Client: A phenylalanine on a helix marks the site I'm interested in, on a carrier domain-containing protein from Piscirickettsiaceae.

The target sequence is: MTQSAQTLTDIEAALIECIQDSAGQQGTLTSTSNFVQSGLLDSFAILSLIMQLEQQFAIKFTIDELANTELQTVSGMAQAIADKLAQNASN

The starting antibody Fv is: VH: EVQLVESGGGLVQPGGSLRLSCAASGFDVDKNLVHWVRQAPGKGLEWVAVILRKLGITAYADSVKGRFTISADTSKNTAYLQMNSLRAEDTAVYYCARGISELPLFIEYWGQGTLVTVSS VL: DIQMTQSPSSLSASVGDRVTITCRASQDVSDKLAWYQQKPGKAPKLLIYSADTLQSGVPSRFSGSGSGTDFTLTISSLQPEDFATYYCQQSYKGSLTFGQGTKVEIK

Structure prediction before any mutation:
């Protein structure tokens, strides 16, 4: 069973695409970069990105979750999305 | 119940400064988007600024960048708009506003506004 | 900045009329559009968000439609309390921008 690994990879790819669309395609983006605090995105782009992710994945983040710097990386955010999706599916 | 109460408006000369306050109740300024929106007499609405204090996020309309600063004091549950280098075109009623819960950029709650007049 | 253009700038209508107001964005804003009602001397009131979602407490005679660049607010049967100025607002990229407003007056 590799469903969780395939789902996470798909989520990371979607997240990278959203960030690159917001940043204008010229920033260097790694899975461990902090895309909130790095200056890659302006403040309005960060707000727009979060709203886009919530809509695309049908999930909600709390502000306390978003303030957690571990969730401000591609890998951390992708894992948080995967966890929320798994919780929705099991109930 | 959600309430926003603006204060600090008044008459000021061009080039002057003024600080507006937005006292909030019924929600935590630290964890919600707080906006300033203005309306010049007889004119339409113009978004001015937003803050999400918990994430350190601020954004401004181009018409005010470099002159206005939005901030918040969480111990007083109050947002502020510091307005510097004021111009006649800044004359307006200034509304403090909160978006819909859960990271909204759509505005649900509005204060009653405070009038700023910039005139010689 | 994304420019929001409302049509018409004003209209006169009678109680019971169907009223349609349009809003055009200078570029794609997806469904990130809201409609507000404002009466003289009052703060704006949110009617519709996300293009077609009715805010709680707003009468069902109000409806919104559209996506991308073209959006419509419809009042199916105009009531005396609906005479006001209406604004659209986008919140997609760049900033939050409002249309110039549409004044609905009694005929």
């Amino acid at each position: 069973m590799t469903q969780s690994a395939q789902t996470l990879t798909d989520i990371e790819a979607a997240l990278i695409e959203c960030i690159q669309d917001s940043a204008g395609q010229q920033g260097t983006l790694t899975s461990t970069s902090n895309f909130v605090q790095s200056g890659l995105l302006d403040s309005f782009a960060i707000l727009s990105l979060i709203m886009q992710l919530e809509q695309q994945f049908a999930i909600k983040f709390t502000i306390d979750e978003l303030a957690n710097t571990e969730l401000q990386t591609v890998s951390g955010m992708a894992q948080a999305i995967a966890d929320k999706l798994a919780q929705n599916a099991s109930n | 119940e959600v309430q926003l109460v603006e204060s600090g408006g008044g008459l000021v000369q061009p080039g002057g400064s003024l600080r507006l306050s937005c006292a909030a109740s019924g929600f935590d300024v630290d964890k919600n988007l707080v906006h300033w929106v203005r309306q010049a007499p007889g004119k339409g609405l113009e978004w001015v600024a937003v803050i999400l204090r918990k994430l350190g996020i601020t954004a401004y309309a181009d018409s005010v960048k470099g002159r206005f600063t939005i901030s918040a004091d969480t111990s007083k549950n109050t947002a502020y708009l510091q307005m510097n280098s004021l111009r006649a075109e800044d004359t307006a009623v200034y509304y403090c506003a909160r978006g819909i819960s859960e990271l909204p950029l759509f505005i649900e709650y509005w204060g009653q506004g405070t009038l700023v007049t910039v005139s010689s | 900045d994304i420019q929001m253009t409302q049509s018409p700038s004003s209209l006169s209508a009678s109680v019971g009329d169907r009223v349609t107001i349009t809003c055009r964005a200078s570029q794609d804003v997806s469904d990130k559009l809201a409609w507000y009602q404002q009466k003289p001397g009052k703060a704006p009131k949110l009617l519709i968000y996300s293009a077609d979602t009715l805010q709680s407490g707003v009468p069902s005679r109000f409806s919104g439609s559209g996506s991308g660049t073209d959006f419509t607010l419809t009042i199916s049967s105009l009531q005396p309390e609906d005479f006001a100025t209406y604004y659209c607002q986008q919140s997609y990229k760049g900033s939050l921008t409002f249309g110039q407003g549409t004044k609905v007056e009694i005929k």

How do they meet?

Consultant: All structures and binding effects here are computed, not measured. Numbering runs sequentially along each chain; antibody residues are marked heavy or light, and unmarked ones are the target's. Your phenylalanine, F44, lies against heavy A59, heavy L105 and light L96. Heavy L33 and heavy I57 meet L47, while heavy K31 and heavy K54 form salt bridges with D64.

Client: What does heavy K31->A do?

Consultant: It ranks about level with the starting design, which remains the template, meaning the best design so far. The lysine in CDR-H1 rests on I63 and pairs with D64, whereas alanine only grazes I63. That salt bridge appears dispensable, perhaps because water competes well for both charges.

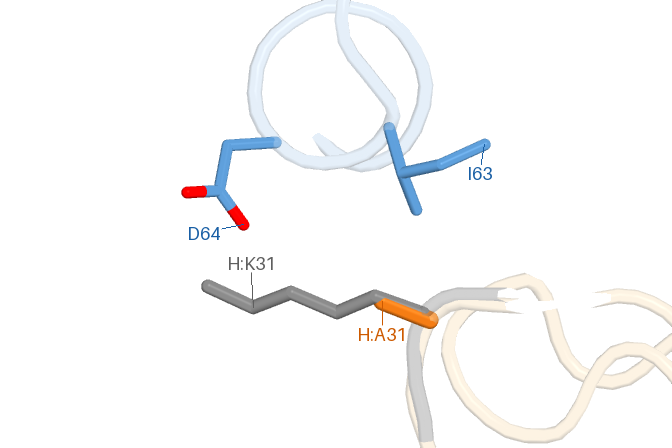
Heavy K31->A beside I63 and D64, with the old side chain gray, the new one orange and target residues blue. Dashes in these pictures mark polar contacts in a single prediction; a bond that most other predictions lack is treated as absent in the text.

Client: And heavy L103->W?

Consultant: The ranking hardly moves, so the template stays. This CDR-H3 leucine just brushes M51, and tryptophan settles against it. The fuller contact brings no predicted benefit.

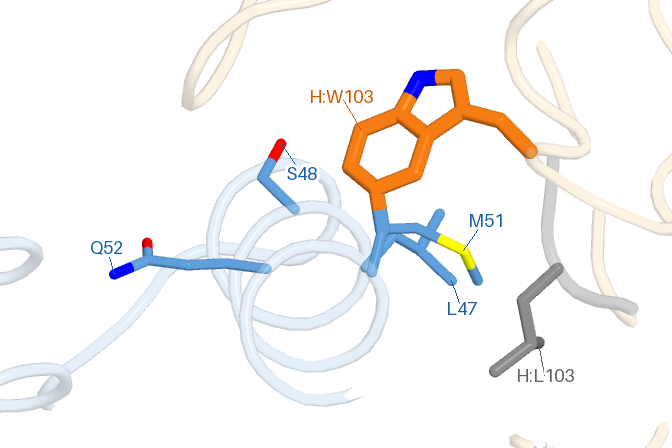
Heavy L103->W with L47, S48, M51 and Q52, the old binder superimposed on the new pose.

Client: What about light K32->F?

Consultant: This mutant ranks better and becomes the template. In CDR-L1, lysine's hydrogen bond to Q55 gives way to a ring lying against M51, Q52 and Q55. An aromatic face probably suits the methionine and the glutamines' carbon chains better than a charged group does. Nearby, light Y92 gains contact with Q52, and light K93 forms a salt bridge with D21.

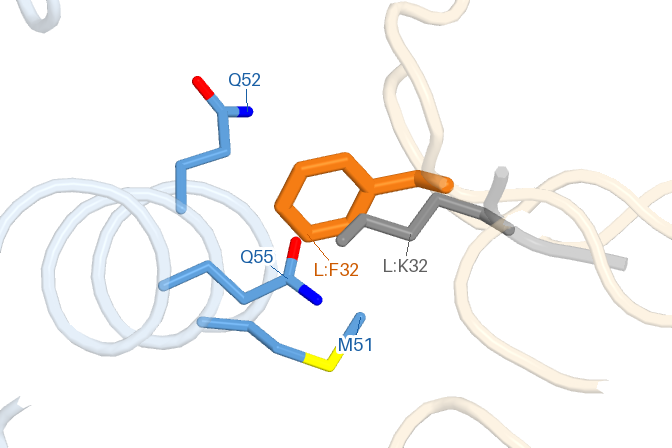
Light K32->F beside M51, Q52 and Q55.

Client: How does heavy K54->R + heavy E102->R + light F32->Y + light S91->N fare?

Consultant: It scores below the template and is dropped. Heavy position 54 shifts its contact from I63 to A67. Light Y32 keeps M51 and Q55, adding a hydrogen bond to the latter, but lets go of Q52. Heavy position 102 stays at the fringe of E54 and K60, as light position 91 does with S48 and M51. No single mutation can be blamed.

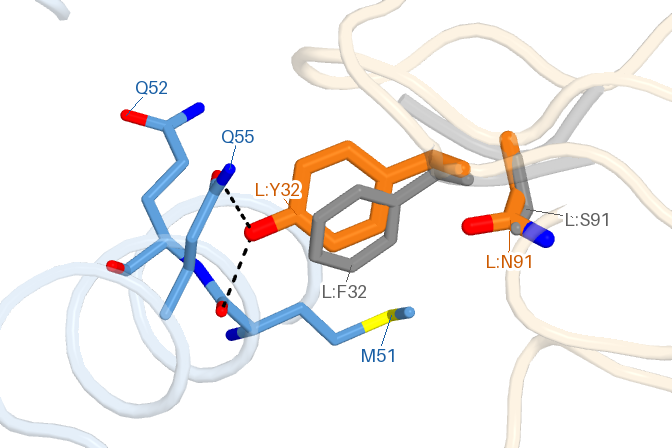
Light F32->Y + light S91->N with M51, Q52 and Q55, the old binder superimposed on the new pose.

Client: What happens with heavy L105->F?

Consultant: A large predicted loss, so leucine stays. In the template it reaches from CDR-H3 to F44, L47, S48 and M51. The mutant cannot be placed reliably on the target, leaving its contacts unknown. A rigid ring may fit poorly among those residues.

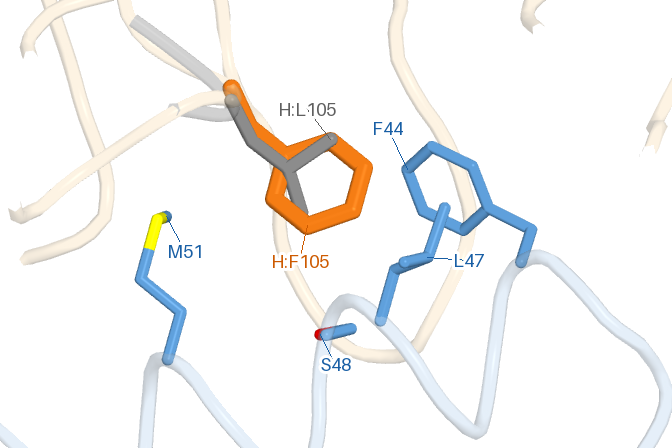
Heavy L105->F with F44, L47, S48 and M51, the mutant superimposed on the template's pose.

Client: And light D31->N?

Consultant: Essentially a tie, and it isn't kept. Aspartate scarcely reaches Q55, while asparagine hydrogen-bonds to it. However, the salt bridge from light K93 to D21 disappears, so the effects may cancel.

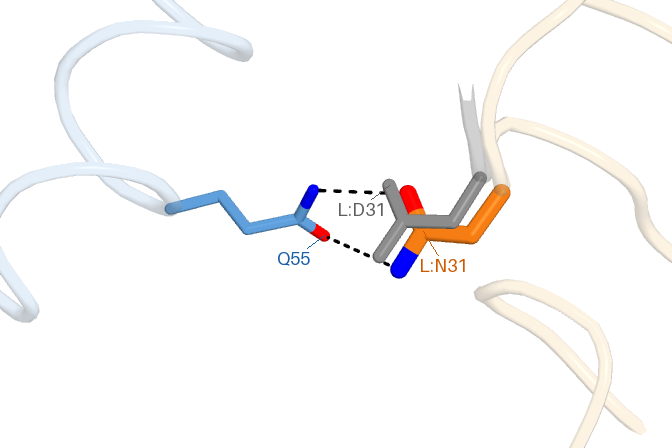
Light D31->N beside Q55.

Client: What comes of light L96->T?

Consultant: It ranks worse, and the template is unchanged. Both side chains touch F44 from CDR-L3, but threonine is shorter and more polar, probably a poorer partner for the ring. A backbone hydrogen bond between light Y92 and S48 is also lost.

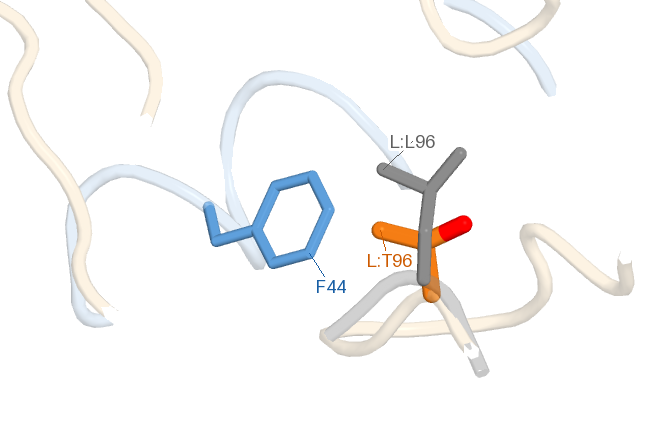
Light L96->T beside F44.

Client: How about heavy L33->F + heavy L103->R + heavy L105->M + light Y92->T?

Consultant: That combination scores far below the template and is set aside. It replaces heavy L33 on L47, heavy L103 on M51, and heavy L105 amid F44, L47, S48 and M51. It also replaces light Y92, which hydrogen-bonds to D21, leans on Q52 and has backbone hydrogen bonds with S48 and Q52. No trustworthy pose emerges, and the mutations' individual effects can't be separated.

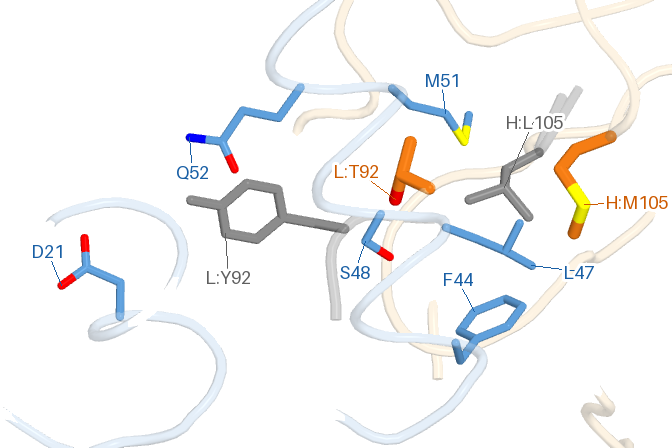
Heavy L105->M + light Y92->T with D21, F44, L47, S48, M51 and Q52.

Client: What does light S50->N do?

Consultant: It makes no real difference, so serine remains. Either residue at this CDR-L2 position only skims Q55, consistent with the flat result.

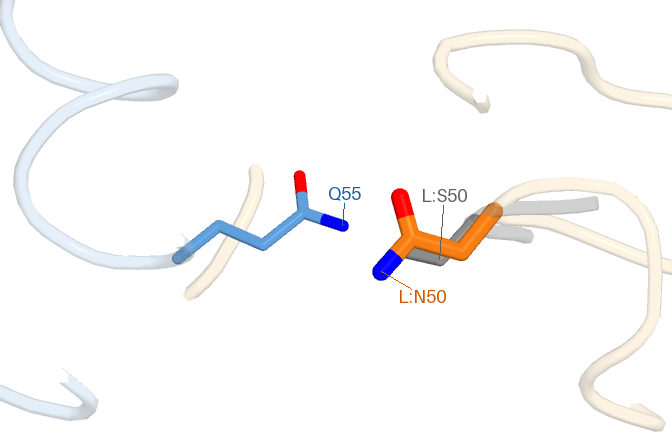
Light S50->N beside Q55.

Client: And heavy L103->D?

Consultant: This one ranks alongside the template without replacing it. Leucine's contact with M51 is exchanged for a salt bridge to K60, but the aspartate also sits near the negative E54. Repulsion and lost packing plausibly offset the attraction.

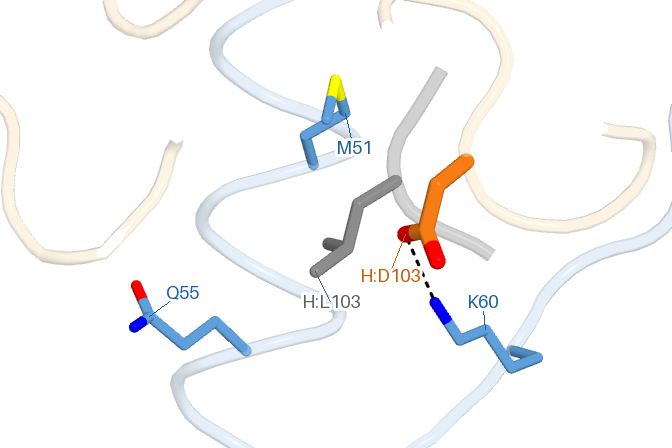
Heavy L103->D with M51, Q55 and K60.

Client: What about heavy P104->S?

Consultant: A predicted gain, making this the new template. Proline and serine both make only glancing contact with M51, so direct contacts don't explain it. Elsewhere, heavy K31 now meets I63, heavy L52 meets L47, and heavy E102 hydrogen-bonds to the backbone of I63. Removing proline's backbone constraint may let CDR-H3 settle differently.

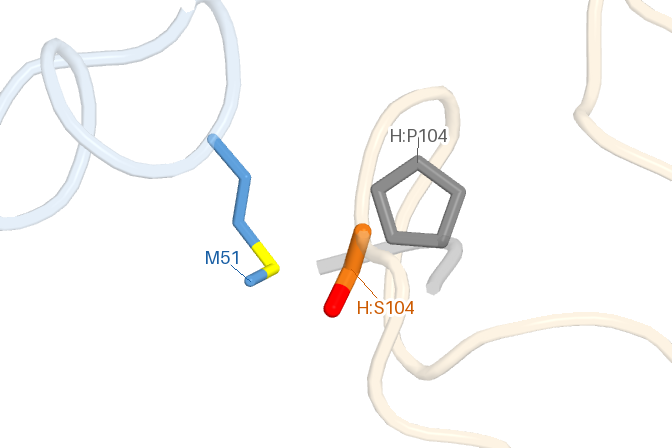
Heavy P104->S beside M51.

Client: How does heavy L52->N + heavy T58->I + light F32->Y + light G94->K compare?

Consultant: It scores above the template, and all four mutations carry forward. Locally, little changes. Heavy N52 keeps I63 but gives up L47, and heavy I58 retains the backbone hydrogen bond to S43. Light Y32 covers M51, Q52 and Q55 as phenylalanine does, and light position 94 still hardly reaches F44.

Around them, heavy W47 in the framework gains contact with F44, heavy V50 with L47, and heavy E102 with T62. Heavy K31 leaves I63, heavy I57 leaves S43, and light Y92 loses its backbone hydrogen bond to S48. The gain may come from this repacking, but no mutation can be credited alone.

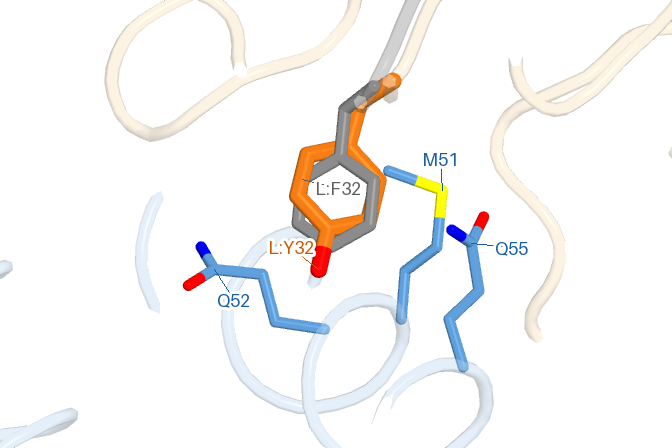
Light F32->Y beside M51, Q52 and Q55.

Client: What about heavy L33->F by itself?

Consultant: It ranks far worse and is discarded. Phenylalanine touches L47 as leucine does, but its neighbours rearrange. Heavy V50 moves from L47 to F44, heavy N52 loses I63, and heavy K31 loses its salt bridge to D64. Heavy I57 gains S43 and heavy E102 gains I63, evidently without compensating. The larger ring probably disturbs the surrounding fit.

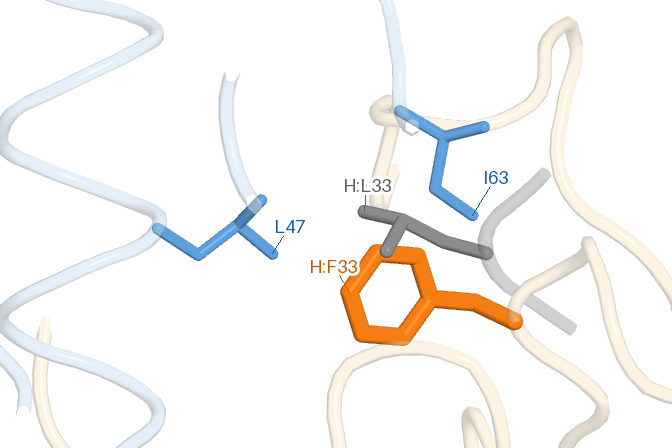
Heavy L33->F with L47 and I63.

Client: And heavy L105->F on the current template?

Consultant: Again the predicted loss is large, and leucine stays. Here the ring keeps F44, L47 and M51 but misses S48. Although heavy I57 picks up S43, heavy V50 loses L47, heavy L103 loses T62, and light S91 loses its backbone hydrogen bond to S48. The mismatch seems to spread across both chains.

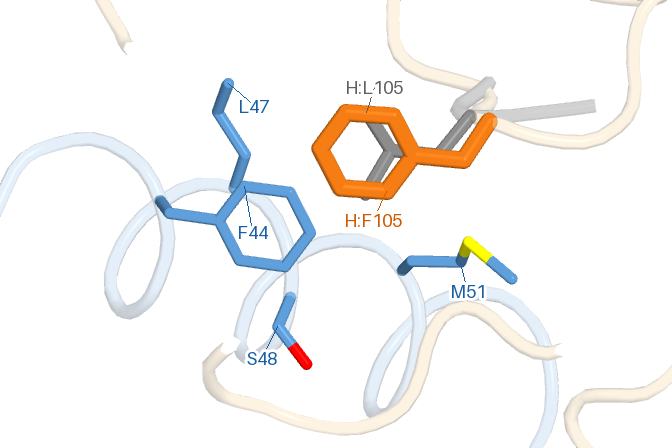
Heavy L105->F with F44, L47, S48 and M51.

Client: What does heavy L105->I do?

Consultant: It scores far below the template and isn't adopted. Isoleucine also keeps F44, L47 and M51 while missing S48. Heavy I57 gains S43, but packing is lost between heavy V50 and L47, light Y92 and Q52, and light K93 and D21. Isoleucine matches leucine in size but branches nearer the backbone, so shape probably explains both substitutions better than bulk alone.

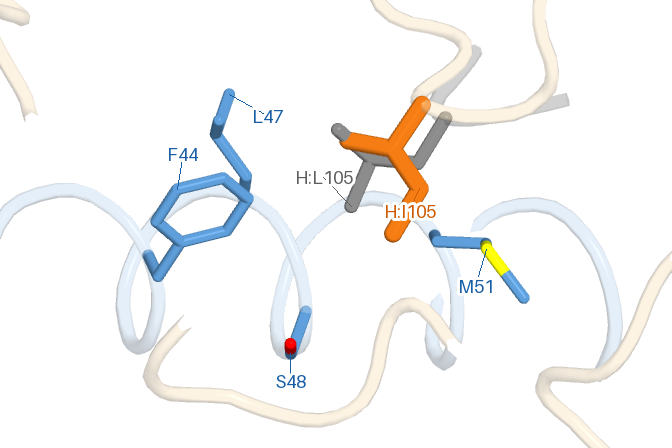
Heavy L105->I with F44, L47, S48 and M51.

Client: Which design ranks best overall?

Consultant: The one carrying heavy L52->N + heavy T58->I + heavy P104->S + light K32->Y + light G94->K. It ranks far better than the start, and its interface is predicted with confidence.

Its sequence is: VH: EVQLVESGGGLVQPGGSLRLSCAASGFDVDKNLVHWVRQAPGKGLEWVAVINRKLGIIAYADSVKGRFTISADTSKNTAYLQMNSLRAEDTAVYYCARGISELSLFIEYWGQGTLVTVSS VL: DIQMTQSPSSLSASVGDRVTITCRASQDVSDYLAWYQQKPGKAPKLLIYSADTLQSGVPSRFSGSGSGTDFTLTISSLQPEDFATYYCQQSYKKSLTFGQGTKVEIK

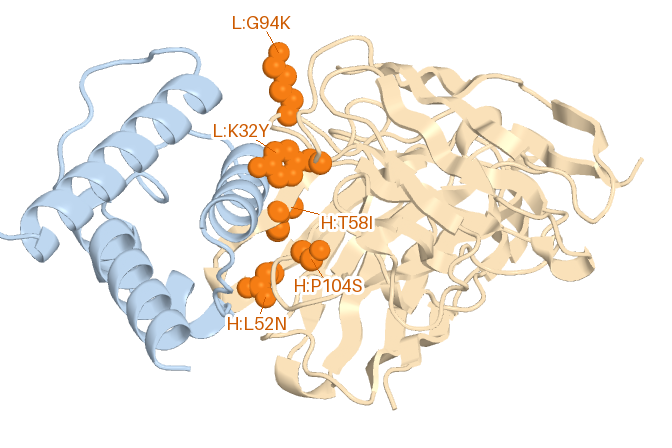
The whole final complex, with the target pale blue, the binder pale orange and side chains that differ from the start as orange spheres.

Client: So what does this target want from a binder?

Consultant: The predictions favor closely fitted hydrophobic side chains around F44, L47 and M51, particularly leucines at heavy 33, heavy 105 and light 96. They prefer an aromatic ring to lysine at light 32, across M51, Q52 and Q55, and serine to proline at heavy 104. In the best model, heavy L55 and heavy L103 cover I63 and L66, while lysines pair with D21 and D64.

Heavy 31, heavy 103, light 31 and light 50 tolerate the single mutations tried on earlier templates, so an extra contact need not mean a predicted gain. Avoid phenylalanine at heavy 33, phenylalanine or isoleucine at heavy 105, and threonine at light 96.